Biochemist: The target is a DUF1877 domain-containing protein from Actinomycetes: MGVFHDYFRAPDAATAIAWAVGPGGDWREPSDTGLDDHGADWFEAKGLDVHLVVGQLVAFAEGVPFQVRRGEGPRLVWPDQEAWPYGEERPGQESPWESGLLVETMPEQWVATLAAVTDDHVPMLAAQWMEIPEVTFTDFTDAKSAVEQFRALARRTQAHGHNVFVRTIV

The starting nanobody is: QVQLQESGGGLVQPGGSLRLSCAASGSTLLIIPMGWYRQAPGKQRELVAAIRLSLSTKYADSVKGRFTISRDNAKNTVYLQMNSLKPEDTAVYYCTAQLSSSKQTYWGQGTQVTVSS

A model of the two together, with the target as the first chain:
Amino acid sequence: MGVFHDYFRAPDAATAIAWAVGPGGDWREPSDTGLDDHGADWFEAKGLDVHLVVGQLVAFAEGVPFQVRRGEGPRLVWPDQEAWPYGEERPGQESPWESGLLVETMPEQWVATLAAVTDDHVPMLAAQWMEIPEVTFTDFTDAKSAVEQFRALARRTQAHGHNVFVRTIV
Amino acid sequence: QVQLQESGGGLVQPGGSLRLSCAASGSTLLIIPMGWYRQAPGKQRELVAAIRLSLSTKYADSVKGRFTISRDNAKNTVYLQMNSLKPEDTAVYYCTAQLSSSKQTYWGQGTQVTVSS
Repeated sequence: MGVFHDYFRAPDAATAIAWAVGPGGDWREPSDTGLDDHGADWFEAKGLDVHLVVGQLVAFAEGVPFQVRRGEGPRLVWPDQEAWPYGEERPGQESPWESGLLVETMPEQWVATLAAVTDDHVPMLAAQWMEIPEVTFTDFTDAKSAVEQFRALARRTQAHGHNVFVRTIV
Repeated sequence: QVQLQESGGGLVQPGGSLRLSCAASGSTLLIIPMGWYRQAPGKQRELVAAIRLSLSTKYADSVKGRFTISRDNAKNTVYLQMNSLKPEDTAVYYCTAQLSSSKQTYWGQGTQVTVSS
């Protein structure tokens, strides 16, 4: 079972948590519903980690070198960090940190960068992006389609005054 | 996977100050707590200070008011400002990190702090 990344737009963090995890962040009250039942605008992007993989796409689109954690990057939305004990202890089995779920939000600047990608720029970005060691695209068409998916989501996000969120499922 | 690069240890006189740094590299994994432990010769390792991604902190009673932990999340770097140092602070100081997806605690190699006249 691989790691799954579900990218979606939502008006705020509370809504994103309710859609991606459950009402009030209650991951122990499972929903048959997921993102589809809430009518979320989302797509699954297996292997496209928000920090490294999407971060490099954004850096390519901006024409700058990529650095991990350079400036504002994706931010943790859920679980609550106060549920992680200090010291050598790990969260207990009943903790949301053992749920296998993580929700983060993409910075607005990244959304703006992705939304601004022109049709003429898409093929070059796809070619650059498929060269990175952190991801394996099937082929150029697959990489190009992924660039277009992120751009389209980013444009719809801006049109609705939303933010982009990612749910990681381990 | 994660490498912890420590710096800032050394020899200092009682009442002096040192600033320890520890940078985490080698993974994009979300690091929730980072912290500092210390171990003096013949003593058990003890937690000195810890800080979460949220910047909430915890200190050992013996260092409260003298030591300050801080964190730069953009650099995945934790700092320990040590003021009003005493001979009993002499120890090897270890940086630690725990990742959201890893079952283990990562440890630095340790940096020696010696407080002596």

Structural biologist: Every structure and effect described here is computed, not measured.

Biochemist: Binder L99 hydrogen-bonds through its backbone to target R90. Does L99F increase binding, decrease it or leave it unchanged?

Structural biologist: Predicted binding is about unchanged. F99 loses that bond and only grazes target W84. The starting design remains our reference, the best so far.

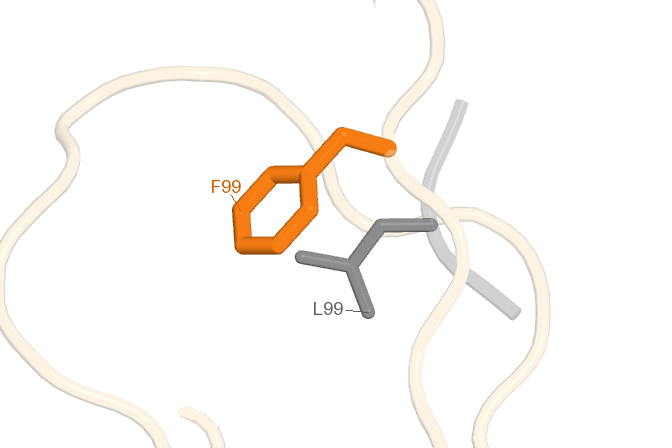
L99F is shown with the old side chain gray and the new orange; target residues, blue when drawn, are out of range here. Each close-up shows one of several predicted models, with close polar atoms joined by dashes; only those that persist from model to model count as bonds in the text.

Biochemist: The backbone of binder S54 bonds to target Q81. How does binding shift, if at all, with S54A?

Structural biologist: It is predicted to shift downward, with no reliable bound arrangement. A backbone bond alone doesn't explain why serine is preferred.

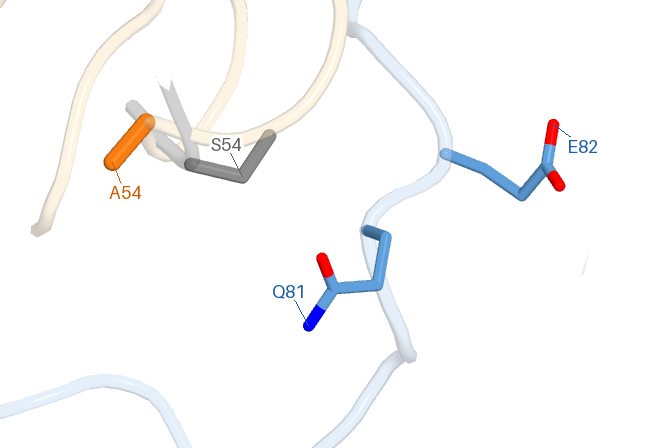
S54A is shown with target Q81 and E82.

Biochemist: Binder S100 rests against target W97. Is the design worse than the reference after S100I?

Structural biologist: Yes, it is expected to bind worse. Its placement is uncertain, but a branched side chain may fit poorly here.

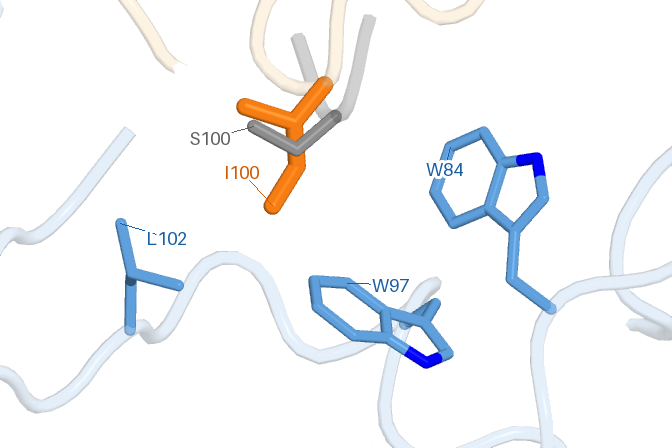
S100I is shown with target W84, W97 and L102.

Biochemist: Binder K58 lies against target Y86. How would you classify K58D?

Structural biologist: As decreased predicted binding, without dependable contacts. Short, negative aspartate probably cannot cover the ring as lysine's long chain does.

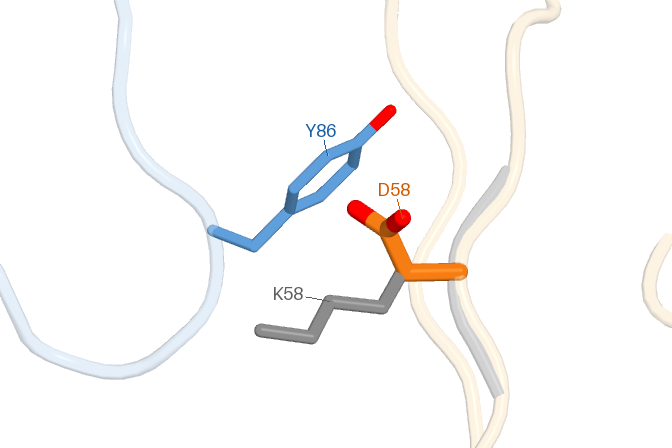
K58D is overlaid on the reference pose beside target Y86.

Biochemist: Binder L30 touches target L102, while binder R52 bonds to target Q81, W84 and Y86 and pairs with E82's charge. Does binding shift with L30G plus R52W?

Structural biologist: Downward, in the prediction, with no clear pose. Losing arginine's polar network is a plausible cause, though glycine may contribute.

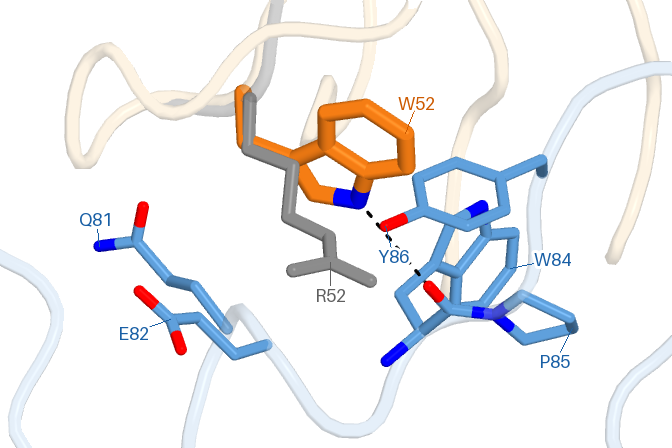
R52W is shown with target Q81, E82, W84 and Y86.

Biochemist: Binder I32 contacts target W84 and W97, and binder S56 hydrogen-bonds to target E82 and Y86. Is I32T with S56T worse?

Structural biologist: Yes, modelled binding is worse and the arrangement uncertain. Threonine could be too polar beside the tryptophans, or too bulky at 56.

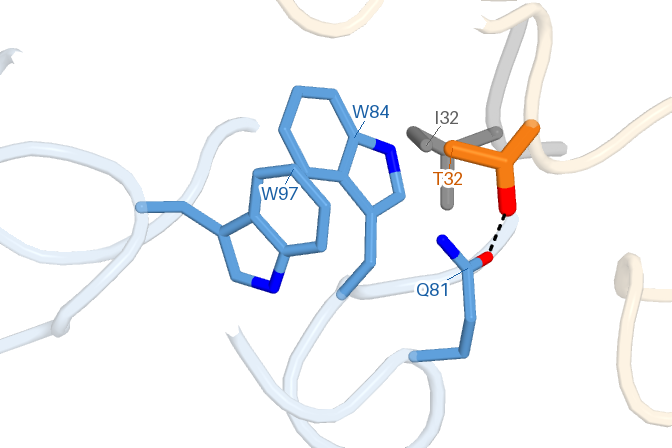
I32T is shown with target Q81, W84 and W97.

Biochemist: Binder S102 makes a backbone bond to target R90. Is binding increased, decreased or unchanged by S102L?

Structural biologist: Decreased, as computed. No trustworthy pose emerges to explain why.

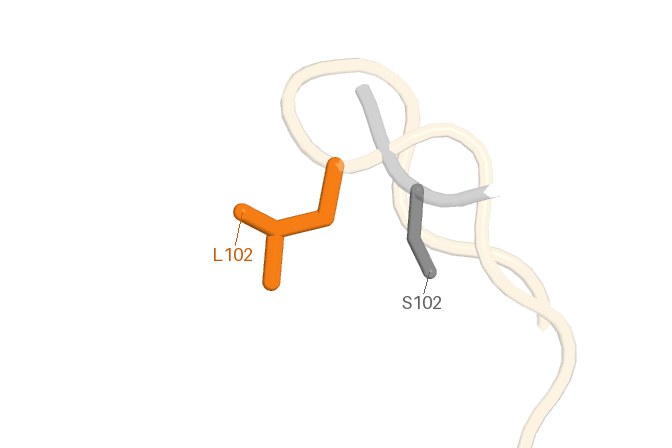
S102L is shown with no target residue near enough to draw.

Biochemist: Binder S100 touches target W97, and binder K103 forms a salt bridge with target E98. Where does S100L with K103L move binding?

Structural biologist: Predicted binding moves down, and the placement is unresolved. Leucine cannot keep the salt bridge, but either change could be responsible.

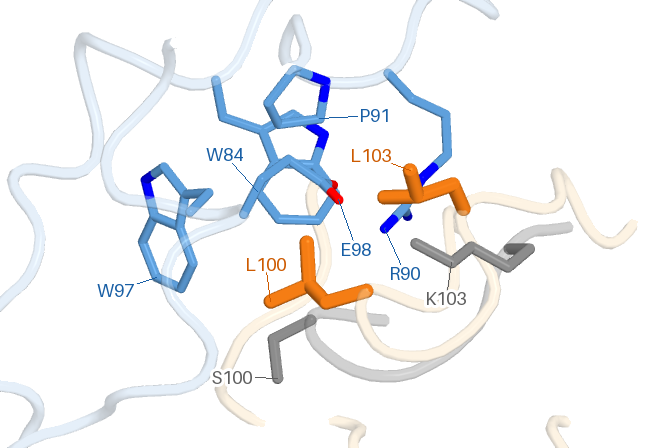
S100L and K103L are overlaid on the reference pose near target R90, W97 and E98.

Biochemist: Again at binder S100, beside target W97, is S100W worse than the reference?

Structural biologist: No, it is predicted to bind far better and becomes the reference. The tryptophan contacts target W84, W97, L102, T168 and V170, and binder T57 gains a backbone bond to target Y86. A broad, flat ring apparently fills this largely nonpolar patch in a way isoleucine cannot.

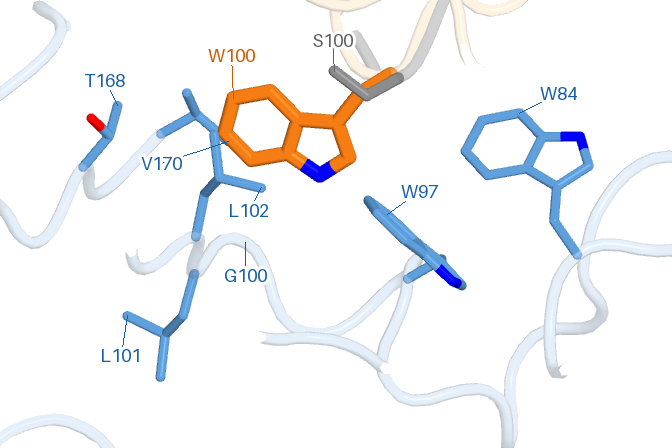
S100W is shown with target W84, W97, L102, T168 and V170.

Biochemist: Binder L30 now touches target R70 and L102, and binder S56 still bonds to target E82 and Y86. How do you classify L30V with S56D?

Structural biologist: Computed binding is decreased. V30 keeps only target L102, and D56 makes just a backbone bond to target Y86. Despite small gains elsewhere, binder R52 loses some contact with target Q81 and E82. Aspartate may repel that glutamate, though valine's shorter reach could also matter.

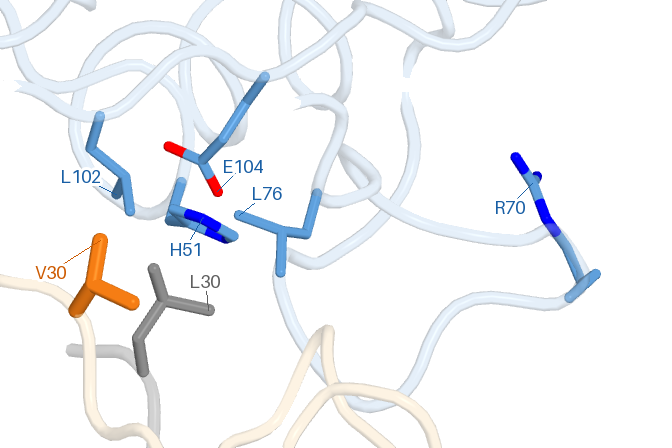
L30V is shown with target R70, L76 and L102.

Biochemist: Binder T28 touches target V68, and binder R52 holds target Q81, E82, W84 and Y86. How does T28S with R52L shift binding?

Structural biologist: Sharply downward, by prediction. S28 only brushes target L52. The new leucine lies against target Q81 and Y86 without arginine's hydrogen bonds or salt bridge, and binder T57, Q98 and L99 also lose bonds. That suggests the polar network matters, although R52L isn't isolated.

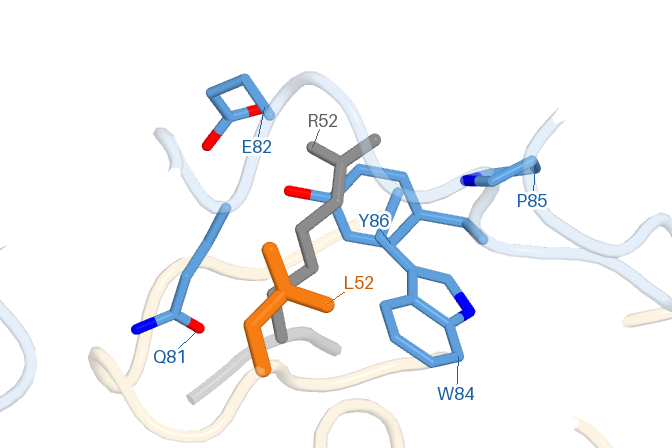
R52L is shown with target Q81, E82, W84 and Y86.

Biochemist: Binder S54 sits against target Q81, keeping its backbone bond. Is S54T a worse binder?

Structural biologist: Yes, far worse in the prediction, with no settled pose. Since alanine also falls short, this spot may need a hydroxyl without extra bulk.

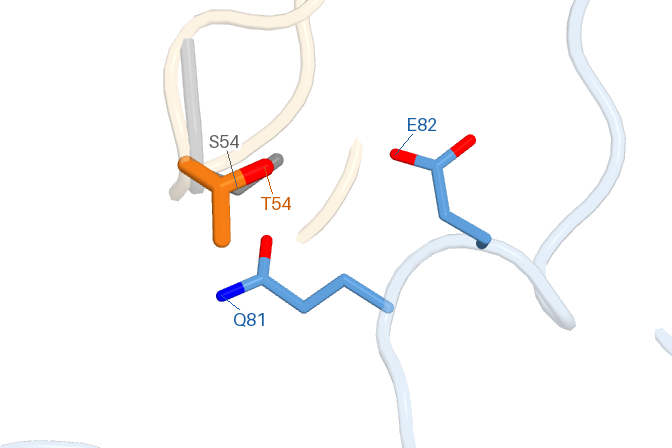
S54T is overlaid on the reference pose beside target Q81 and E82.

Biochemist: Binder P33 contacts target W84, and binder L53's backbone bonds to target Q81. Is binding increased, decreased or unchanged by P33Q with L53E?

Structural biologist: Increased, as modelled, so both join the reference. Q33 touches target W84 and Y86 and hydrogen-bonds to the backbone of P85 and G87. Binder E53 and S54 gain side-chain bonds to target Q81, while binder S56 loses its bond to target Y86. The added polar contacts probably help, but neither change can take sole credit.

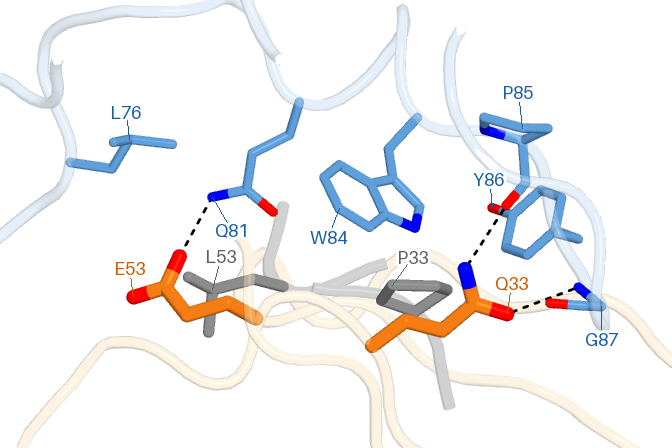
P33Q and L53E are shown with target Q81, W84, P85, Y86 and G87.

Biochemist: Binder E53 bonds to target Q81, and binder W100 covers target W97, G100, L101, L102, T168 and V170. Does E53D with W100L shift binding?

Structural biologist: Expected binding falls steeply. D53 bonds to target Q81 only through its backbone, and the leucine reaches just target W97 and L102. Both replacements seem too small to keep the earlier contacts.

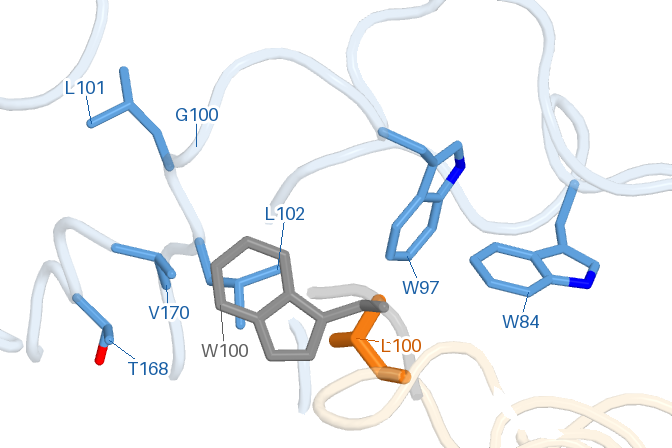
W100L is shown with target W97, L102, T168 and V170.

Biochemist: Binder L29 just skims target V3 and T168. Is L29N worse?

Structural biologist: No, it is predicted to bind about the same, and the reference stays. N29 skims target D49 and H51 instead, suggesting a tolerant edge position.

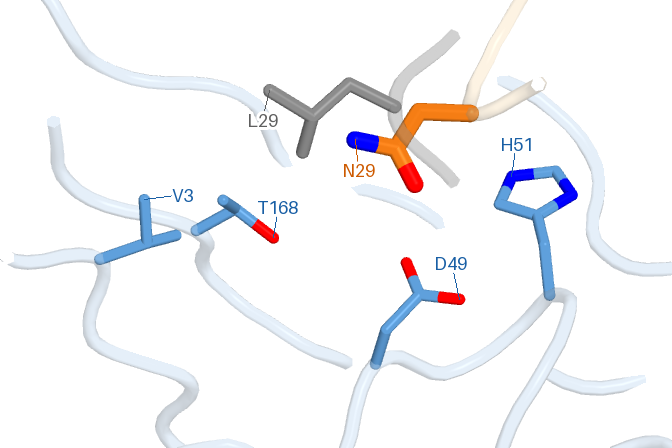
L29N is shown with target V3, D49, H51 and T168.

Biochemist: Binder I32 nestles against target Q81, W84 and W97. How would you classify I32L?

Structural biologist: As decreased predicted binding. Leucine touches the same residues, so the contacts don't explain it; isoleucine's shape may simply fit better.

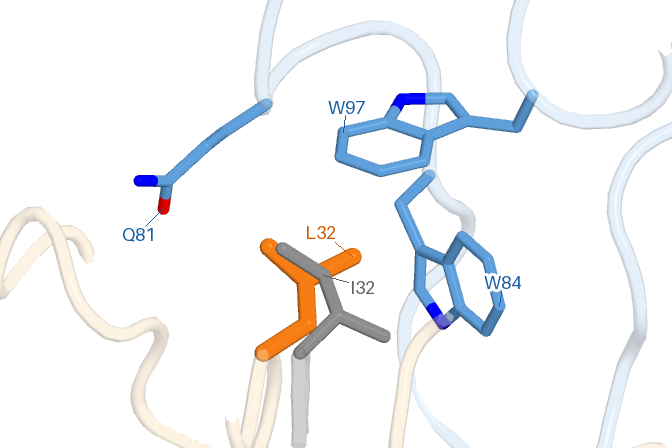
I32L is shown with target Q81, W84 and W97.

Biochemist: Binder L30 meets target L102, and binder W100 fills the patch between target W97 and V170. How does L30F with W100S shift binding?

Structural biologist: Downward, as computed. F30 meets target L76 instead, and serine retains only target W97. Emptying that patch probably costs binding, given the earlier effect of S100W alone.

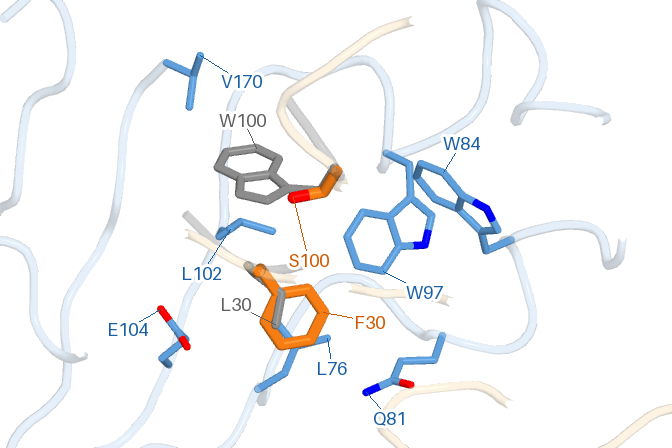
L30F and W100S are shown with target L76, W97, L102 and V170.

Biochemist: Binder T28 now touches target D49 and L52, and binder S102's backbone bonds to target R90. Is T28I with S102P worse than the reference?

Structural biologist: No, it is predicted to bind better, and both changes are kept. I28 has no consistent contact, and P102 merely grazes target R90. Elsewhere, binder L29, L30 and S56 gain contacts with target V3, W97 and Y86, respectively. The benefit may be indirect, perhaps through loop shape or proline's rigidity.

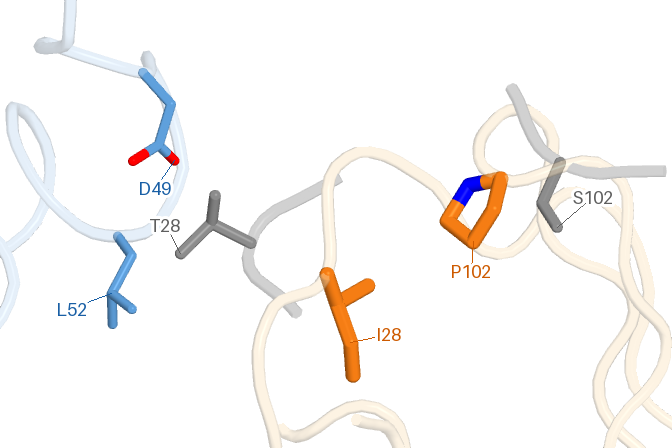
T28I and S102P are shown with target D49 and L52.

Biochemist: Which design is best overall?

Structural biologist: The one carrying T28I, P33Q, L53E, S100W and S102P, predicted to bind far better than the start: QVQLQESGGGLVQPGGSLRLSCAASGSILLIIQMGWYRQAPGKQRELVAAIRESLSTKYADSVKGRFTISRDNAKNTVYLQMNSLKPEDTAVYYCTAQLWSPKQTYWGQGTQVTVSS

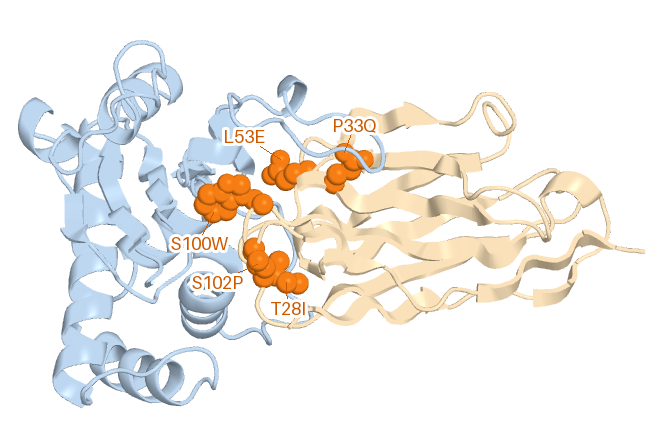
The final complex shows the target pale blue, the binder pale orange and the changed side chains as orange spheres.

Biochemist: What does this target want from a binder?

Structural biologist: The predictions favor tryptophan at binder position 100, spanning target W97, L102 and V170, with nonpolar binder L30 and I32 alongside. Along the target's Q81 to E88 stretch, they favor polar partners: binder R52 pairing with target E82, a small serine at 54, and binder Q33 and E53 together. In the final model, E53 also forms a salt bridge with target R75. Binder Y37, R45, Q98 and W107 hold target E88, though no design varies them, and I28 with P102 is favored as a pair.

On the binder, the predictions argue against aliphatic side chains at 100, leucine at 32 or 102, aspartate at 58, and alanine or threonine at 54. Designs replacing L30, R52, S56 or K103 also fare worse, though always alongside another change.